# Fitting a minibinder to lysozyme

How do you hold a protein surface that mixes oily side chains, exposed backbone and flexible charges? That was the problem at this site on lysozyme. Covering a hydrophobic group releases water, but covering a polar one can be costly unless it gains a new partner.

The target sequence was: MSKIIQILTYEEGYKDRPYIDTEGYPTVACGIVIGPKDASLVNYQFTVPKTVGDIWMQKMLDDKIQLMNTRPSIVAALKQCNPARADVLYSMAYQLGVDGLAAFKNTLVMISNGHFDGAAEGMLSSLWARQTPQRAKRLAQVMRSGTYDAYQGVI

The starting binder, 63 residues long, was: MSADKRRVRRVEFIIRYGGKTHVLTVDFDESDRRSPEEAFDAIRSFFRKIFEEDDDLDERLIR

In silico complex, binder last:
């Protein structure tokens, strides 16, 4: 039912060697930060096989989910979500951190009341949506529709 | 049909940080369901020890 691993694999991509992300952080696998900002990649000599990287992503996601379950506003929103809408919240927590997701207070309230069109609009008017507009558009469509249609053919 | 031997891969992580060179060697067998989990546990411990004092690192870094 949940497709969160396929969504994160699509949205984050997979790089088996260290690279510098768009914010200047050394990164590997499915968007995993491996050191401080502006680190030199010559200091990071390794390759992460995909099967290990998939475990890494799942473990980070599990840790994020446990932390999400300690936040009443996120729990209330998750209670109103089918699997597709829950995956939106999981994807946002992976990308932004749990505190970053929790900062979407009005959006989370709208979700907890079943107002999914309003929640999708809140997602699209954020700084996050300006920084990653195509990802935000896909996730907002999942939130609005409760389906994975925005990912059809890519997951 | 000849018998095929499973191949254990050896993966080496070399990280230079804090004036030290940190090395982890992990043996990895993709055909063993437990091998990726064990490799990840070793990698998590390795990164945790390297960065345990740096509170300003991105929360996506495992510790």
């Amino acid at each position: 039912m949940s497709k969160i691993i396929q969504i994160l694999t699509y949205e984050e991509g997979y790089k088996d060697r260290p690279y510098i992300d768009t914010e200047g952080y050394p990164t590997v696998a499915c968007g995993i930060v491996i050191g401080p900002k502006d680190a030199s990649l010559v200091n990071y000599q390794f390759t992460v096989p995909k099967t290990v990287g998939d475990i890494w992503m799942q473990k980070m996601l599990d840790d994020k989910i446990q932390l999400m379950n300690t936040r009443p506003s996120i729990v209330a929103a998750l209670k109103q979500c089918n699997p597709a809408r829950a995956d939106v919240l999981y994807s946002m927590a992976y990308q932004l951190g749990v505190d970053g997701l929790a900062a979407f207070k009005n959006t989370l309230v709208m979700i907890s009341n079943g107002h999914f069109d309003g929640a999708a609009e809140g997602m699209l008017s954020s700084l996050w949506a300006r920084q990653t507009p195509q990802r935000a558009k896909r996730l907002a469509q999942v939130m609005r529709s409760g389906t994975y249609d925005a990912y059809q053919g890519v997951i | 049909m000849s018998a095929d031997k499973r191949r254990v891969r050896r993966v080496e992580f070399i990280i230079r940080y804090g004036g030290k060179t940190h090395v982890l060697t992990v043996d990895f067998d993709e055909s063993d369901r437990r091998s990726p989990e064990e490799a990840f546990d070793a990698i998590r411990s390795f990164f945790r020890k390297i960065f345990e004092e740096d509170d300003d690192l991105d929360e996506r870094l495992i510790r």

All structures and binding outcomes here came from computation, and none was measured. Each variant was built from the best design so far, the current lead, and compared with it. Mutations were always in the binder, and the residues they touched were the target's.

## 1. Leu61 to Ala

We began in a binder loop, where Leu61 lay against the target's Val33 and Ile34. Shortening it to Ala was predicted to impair binding severely. No reliable pose emerged, suggesting that a methyl group could not cover this hydrophobic patch.

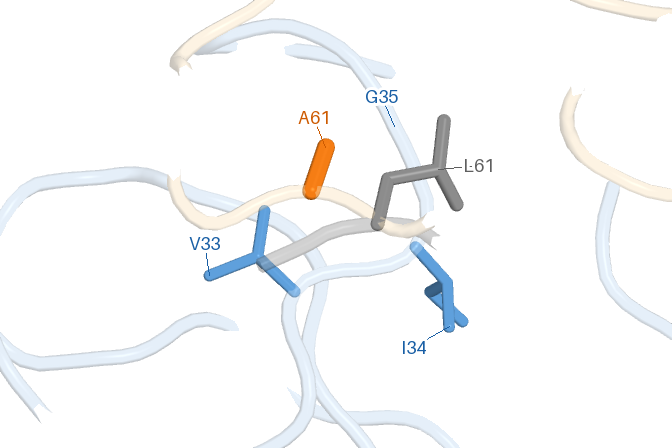
Leu61 to Ala beside Val33, Ile34 and Gly35, with the old side chain gray, the new one orange and target residues blue. Only one of the repeated predictions is pictured each time, with dashes for its possible hydrogen bonds; the text goes by what most predictions agree on, which may be fewer bonds.

## 2. Ile15 to Leu, Glu59 to Leu, Ile62 to Val

Ile15, on the first strand, touched the target's Tyr44 and Phe46. In the loop, Glu59 formed a salt bridge with Lys64, and Ile62 met Trp56 and Met60. With all three mutated, predicted affinity fell sharply. The pose became uncertain, and no single mutation could be blamed.

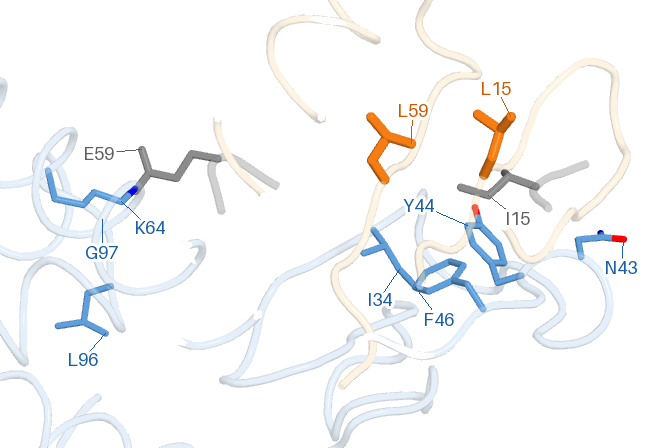
Ile15 to Leu and Glu59 to Leu, overlaid on the earlier pose near target Tyr44, Phe46 and Lys64.

## 3. Phe40 to Tyr

Phe40, on the binder's helix, rested against the target's Ile55, Trp56 and Lys59. Tyr left predicted binding essentially unchanged. The ring kept the same neighbors, and its hydroxyl apparently added little.

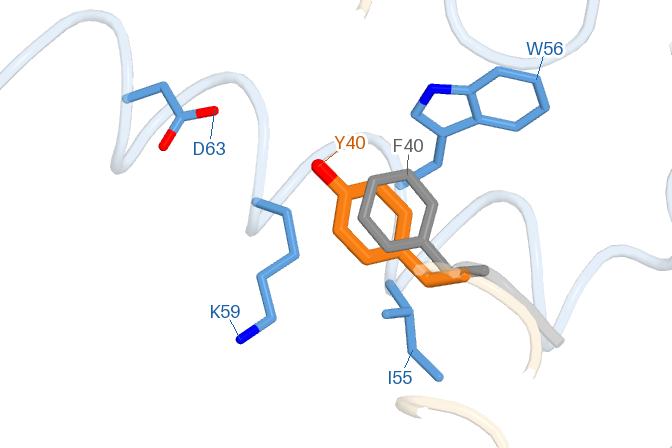
Phe40 to Tyr beside target Ile55, Trp56 and Lys59.

## 4. Arg9 to Lys, Arg60 to Ser, Leu61 to Tyr

Arg9, on the first strand, touched the target's Pro49. In the loop, Arg60 paired with Asp21 and contacted Val33, while Leu61 covered Val33 and Ile34. This variant underperformed badly in silico and had no dependable pose. Given the Ala result, position 61 was a natural suspect, though the other mutations may have contributed.

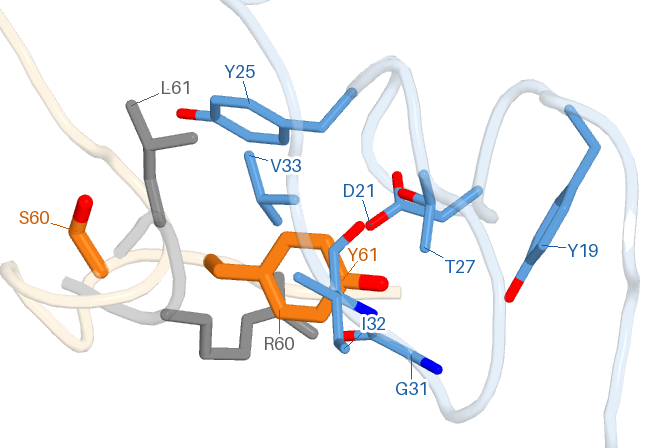
Leu61 to Tyr and Arg60 to Ser, overlaid on the earlier pose near target Asp21, Tyr25 and Val33.

## 5. Leu57 to Phe

Leu57, also in the loop, leaned on the target's Pro36. With Phe there, predicted affinity fell. The binder could not be placed with confidence; perhaps the rigid ring fitted less easily than a branched chain.

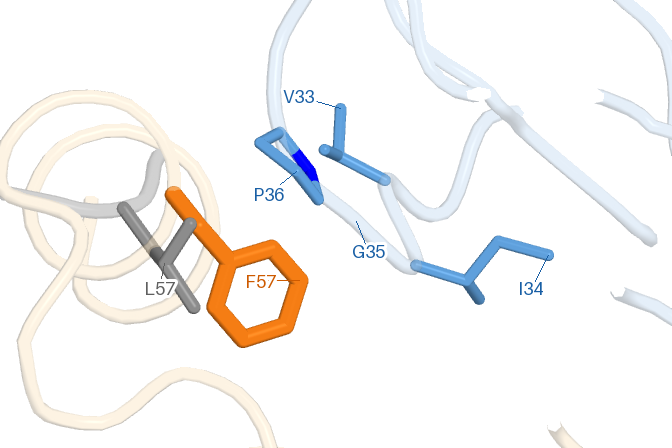
Leu57 to Phe near target Val33, Ile34, Gly35 and Pro36.

## 6. Ile43 to Lys

The binder's Ile43 reached from its helix to the target's Trp56. Lys was predicted to impair binding greatly, and no convincing complex formed. A charge in this oily contact would probably have lost its water with too little in return.

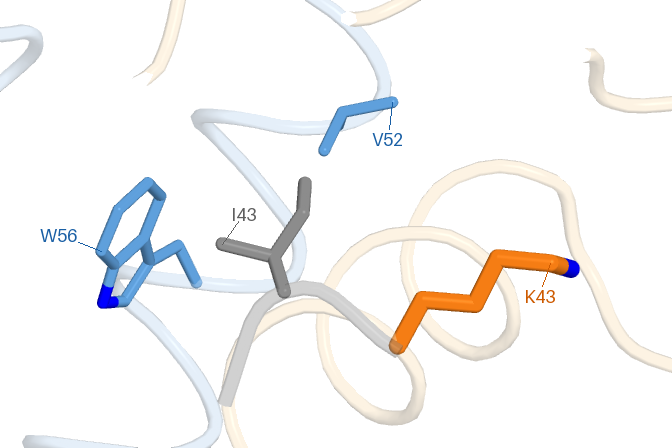
Ile43 to Lys, overlaid on the earlier pose beside target Val52 and Trp56.

## 7. Arg16 to Gln

Arg16, on the first strand, lay along the target's Asn43, with their backbones hydrogen-bonded. The Gln variant underperformed in silico, yet kept both interactions. Elsewhere, binder Phe13 traded Val48 for Trp56, and binder Phe51 reached Pro36. These contacts did not clearly explain the loss.

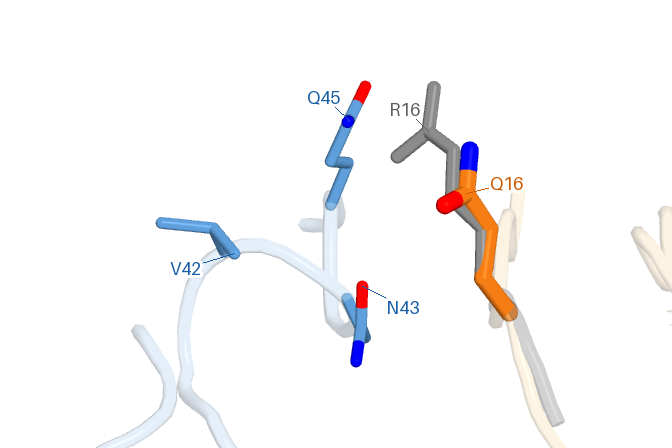
Arg16 to Gln beside target Val42, Asn43 and Gln45.

## 8. Phe51 to Tyr, Glu59 to Leu, Ile62 to Val

Phe51, on the helix, sat over the target's Gly35. Its mutation came with two we have already seen, at Glu59, the partner of Lys64, and Ile62, the neighbor of Trp56 and Met60. Predicted affinity dropped steeply, leaving no trustworthy pose. The starting design therefore remained the current lead.

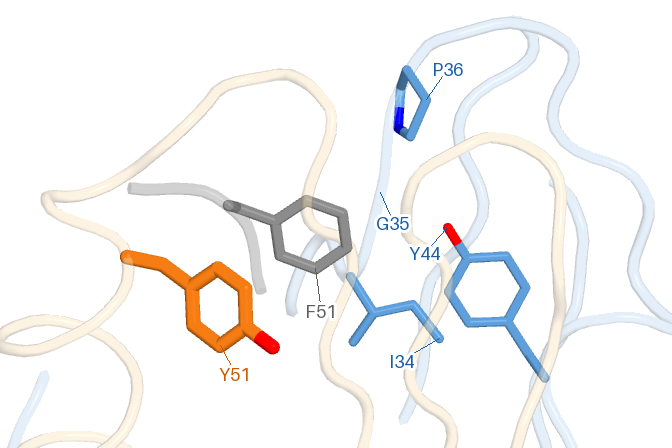
Phe51 to Tyr, overlaid on the earlier pose near target Ile34, Gly35, Pro36 and Tyr44.

## 9. Phe51 to Tyr

Now take the same mutation above the target's Gly35 on its own. It was predicted to improve binding, and this variant became the current lead. Tyr51 spread across Ile34, Gly35 and Pro36, and hydrogen-bonded to the Ile34 backbone and to Tyr44. Its hydroxyl probably satisfied polar groups that Phe could not.

This also pointed to Glu59 to Leu, Ile62 to Val, or both, as the source of the previous variant's loss.

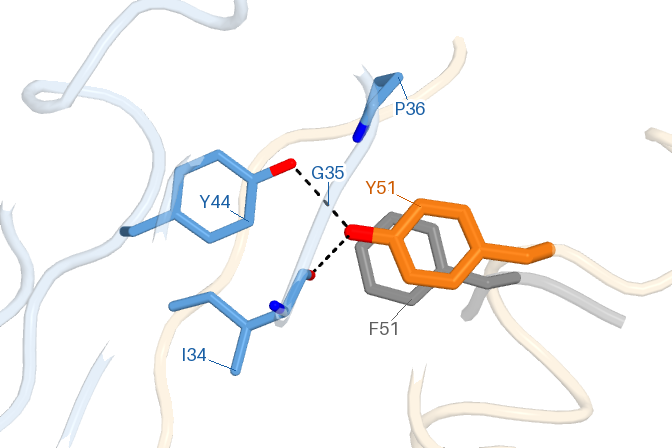
Phe51 to Tyr among target Ile34, Gly35, Pro36 and Tyr44.

## 10. Val11 to Leu, Ile15 to Val, Arg44 to Met

On the strand, Val11 touched the target's Pro49 and Val52, and Ile15 touched Tyr44 and Phe46. On the helix, Arg44 formed a salt bridge with Asp63. Predicted affinity rose, and all three mutations were carried forward.

Leu11 retained Pro49, Val15 kept both aromatic neighbors, and Met44 gave up the salt bridge to lie against Trp56. Covering that indole may have been worth more than an ion pair, but no mutation was tested alone.

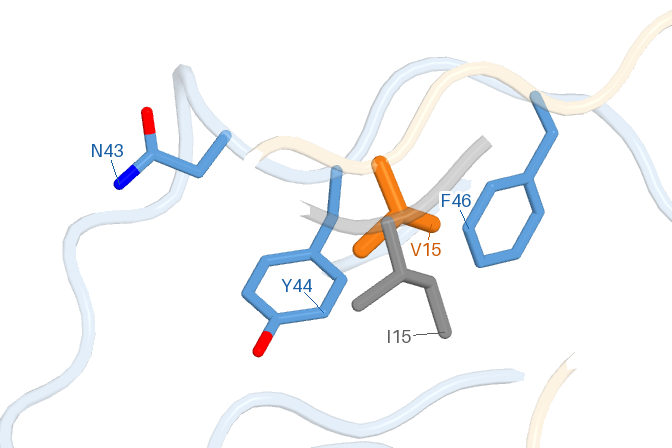
Ile15 to Val beside target Asn43, Tyr44 and Phe46.

## 11. Arg9 to Tyr, Ile14 to Tyr, Pro36 to Met

Arg9 now only grazed the target's Pro49, and Ile14 made a backbone hydrogen bond with Gln45. The binder's own Pro36, in its helix, touched Thr51. The variant underperformed the current lead by a wide margin in silico.

Yet Tyr9 contacted Pro49 and Val52 and hydrogen-bonded to Thr51, Tyr14 kept the backbone bond, and Met36 reached Ile55. Binder Phe28 lost Pro49, but the contacts offered no clear explanation for so large a fall.

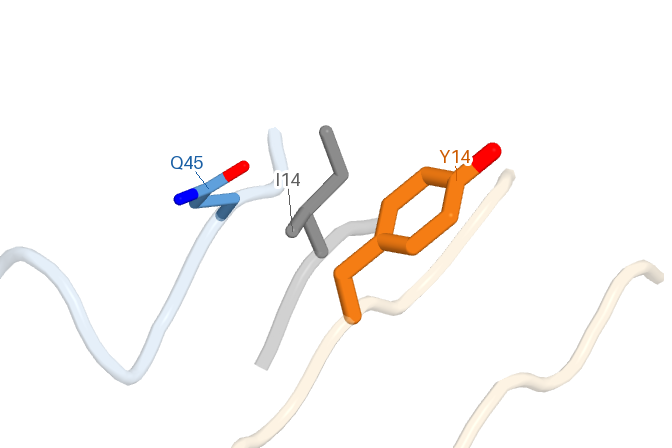
Ile14 to Tyr beside target Gln45.

## 12. Phe13 to Tyr

Phe13 extended from the strand to the target's Phe46 and Val48. With Tyr, predicted affinity held about level, so Phe stayed. The new ring kept Phe46, lost Val48 and hydrogen-bonded to the Thr47 backbone, plausibly an even trade.

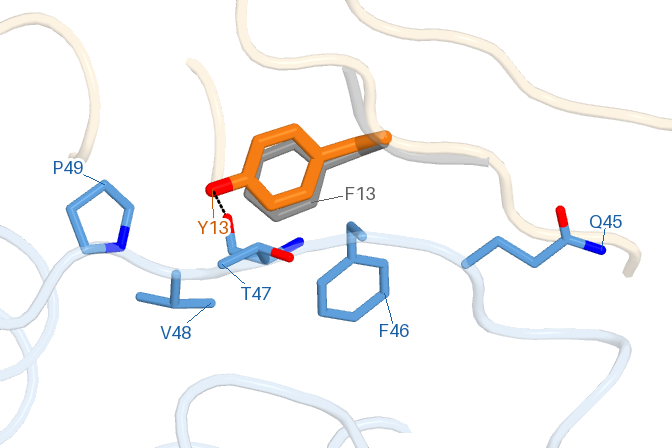
Phe13 to Tyr near target Phe46, Thr47 and Val48.

## 13. Phe40 to Val

We return to Phe40, still against the target's Ile55, Trp56 and Lys59. The Val variant outperformed in silico and became the current lead.

Val40 kept those neighbors and added Val52. Binder Leu11 also reached Val52, while binder Asp41 formed a salt bridge with Lys59 and Met44 leaned against that lysine. Since Phe and Tyr had behaved alike, removing the ring may have let the helix settle more snugly.

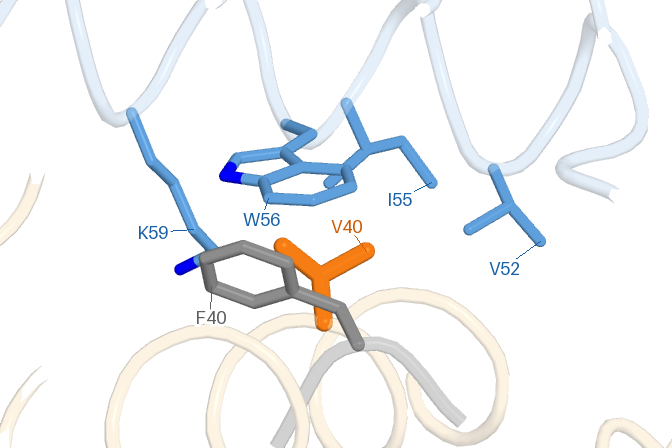
Phe40 to Val among target Val52, Ile55, Trp56 and Lys59.

## 14. Asp58 to Arg, Glu59 to Ala, Arg60 to Gln

By now the loop had different partners. Asp58 hydrogen-bonded to the target's Tyr25, and Arg60 paired with Glu23 while touching Tyr25 and Leu96. Glu59 bonded to the backbone of Val98 and Asp99, close to Asp99's negative charge.

Mutating all three made little difference to predicted binding, and they were not kept. Arg58 and Ala59 had no persistent contacts, and Gln60 merely brushed Tyr25. The lost interactions may have been worth little, or been offset by relief of the charge repulsion.

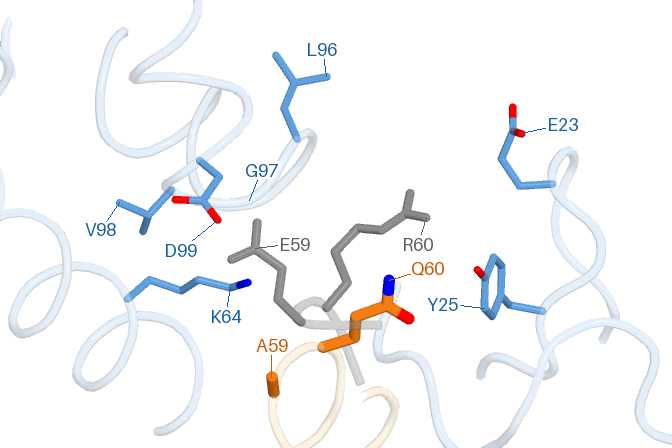
Arg60 to Gln and Glu59 to Ala near target Glu23, Tyr25, Leu96 and Asp99.

## 15. Leu11 to Phe

Leu11 spanned the target's Pro49 and Val52. Phe was predicted to impair binding. It touched only Pro49, and binder Arg16 lost a hydrogen bond to the Val42 backbone. The ring may have been too bulky for a spot that accepted Val and Leu.

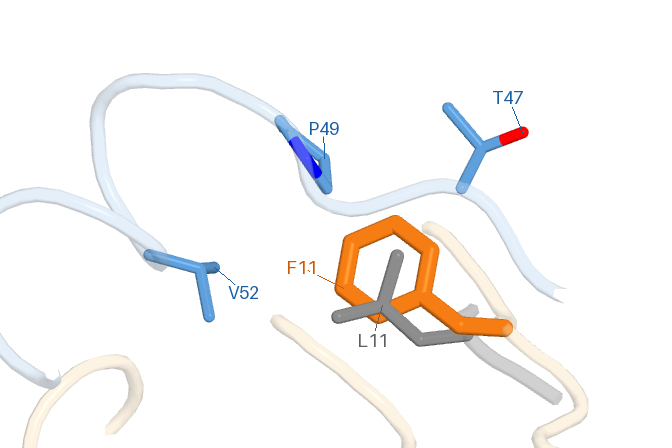
Leu11 to Phe near target Thr47, Pro49 and Val52.

## 16. Arg60 to Asn

Arg60 still paired with the target's Glu23 and lay against Tyr25 and Leu96. The Asn variant performed on a par with the current lead in silico and was set aside. Asn60 made no lasting contact, but binder Leu61 reached Pro36, Ile62 reached Ile34, and Arg63 made a backbone bond with Val33. The loop seemed able to compensate.

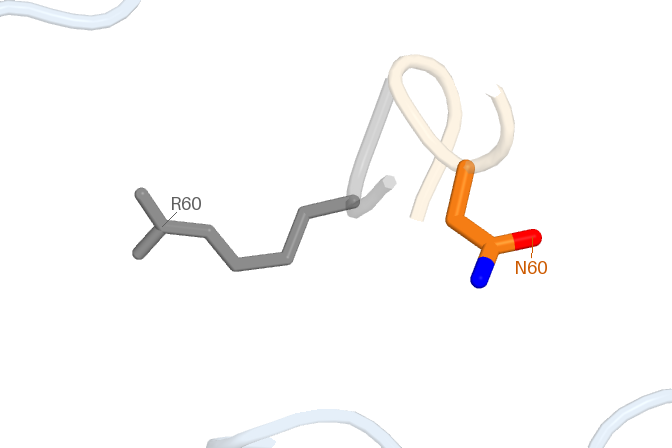
Arg60 to Asn, with the old binder overlaid on the new pose and no target residue near enough to draw.

## 17. Ile14 to His

Ile14 held the target's Gln45 through a backbone hydrogen bond. With His, predicted affinity barely moved, and Ile stayed. His14 kept that bond and added side-chain contact with Gln45, suggesting that the backbone mattered most here.

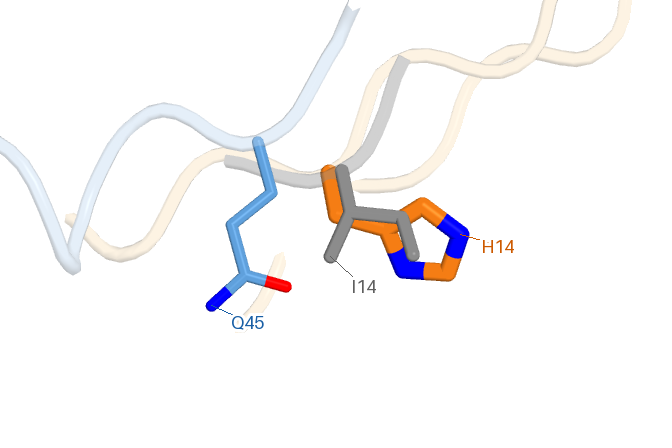
Ile14 to His beside target Gln45.

## What the site asks of a binder

The best design was variant 13, carrying Val11 to Leu, Ile15 to Val, Phe40 to Val, Arg44 to Met and Phe51 to Tyr. Its predicted binding was far better than the starting design's, and its interface was modelled with confidence.

Its sequence was: MSADKRRVRRLEFIVRYGGKTHVLTVDFDESDRRSPEEAVDAIMSFFRKIYEEDDDLDERLIR

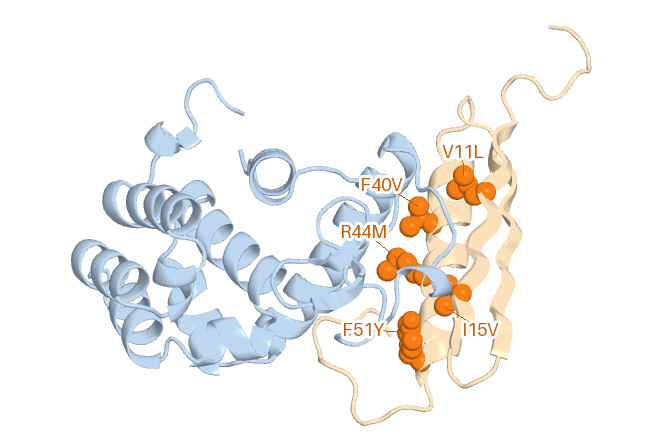
The final complex, with the target pale blue, the binder pale orange and side chains that differ from the start as orange spheres.

The predictions favored a hydrophobic center around the target's Trp56, covered by a compact Val40 together with Ile43, Met44, Phe47 and Ile62. They favored Leu61 over the target's Val33 and Ile34, and Tyr51 where its hydroxyl could reach Tyr44 and the Ile34 backbone.

Along the strand, they favored backbone pairing with the target's Asn43 and Gln45, Arg over Gln at 16, an aromatic ring at 13, and modest aliphatic side chains at 11 and 15. The charged loop residues from 58 to 60 appeared more negotiable.

They disfavored Lys at 43, Ala at 61, Phe at 11 or 57, and the combination of Leu59 with Val62. Above all, they favored side chains that matched the size and polarity of each spot, since added contacts alone did not reliably raise predicted affinity.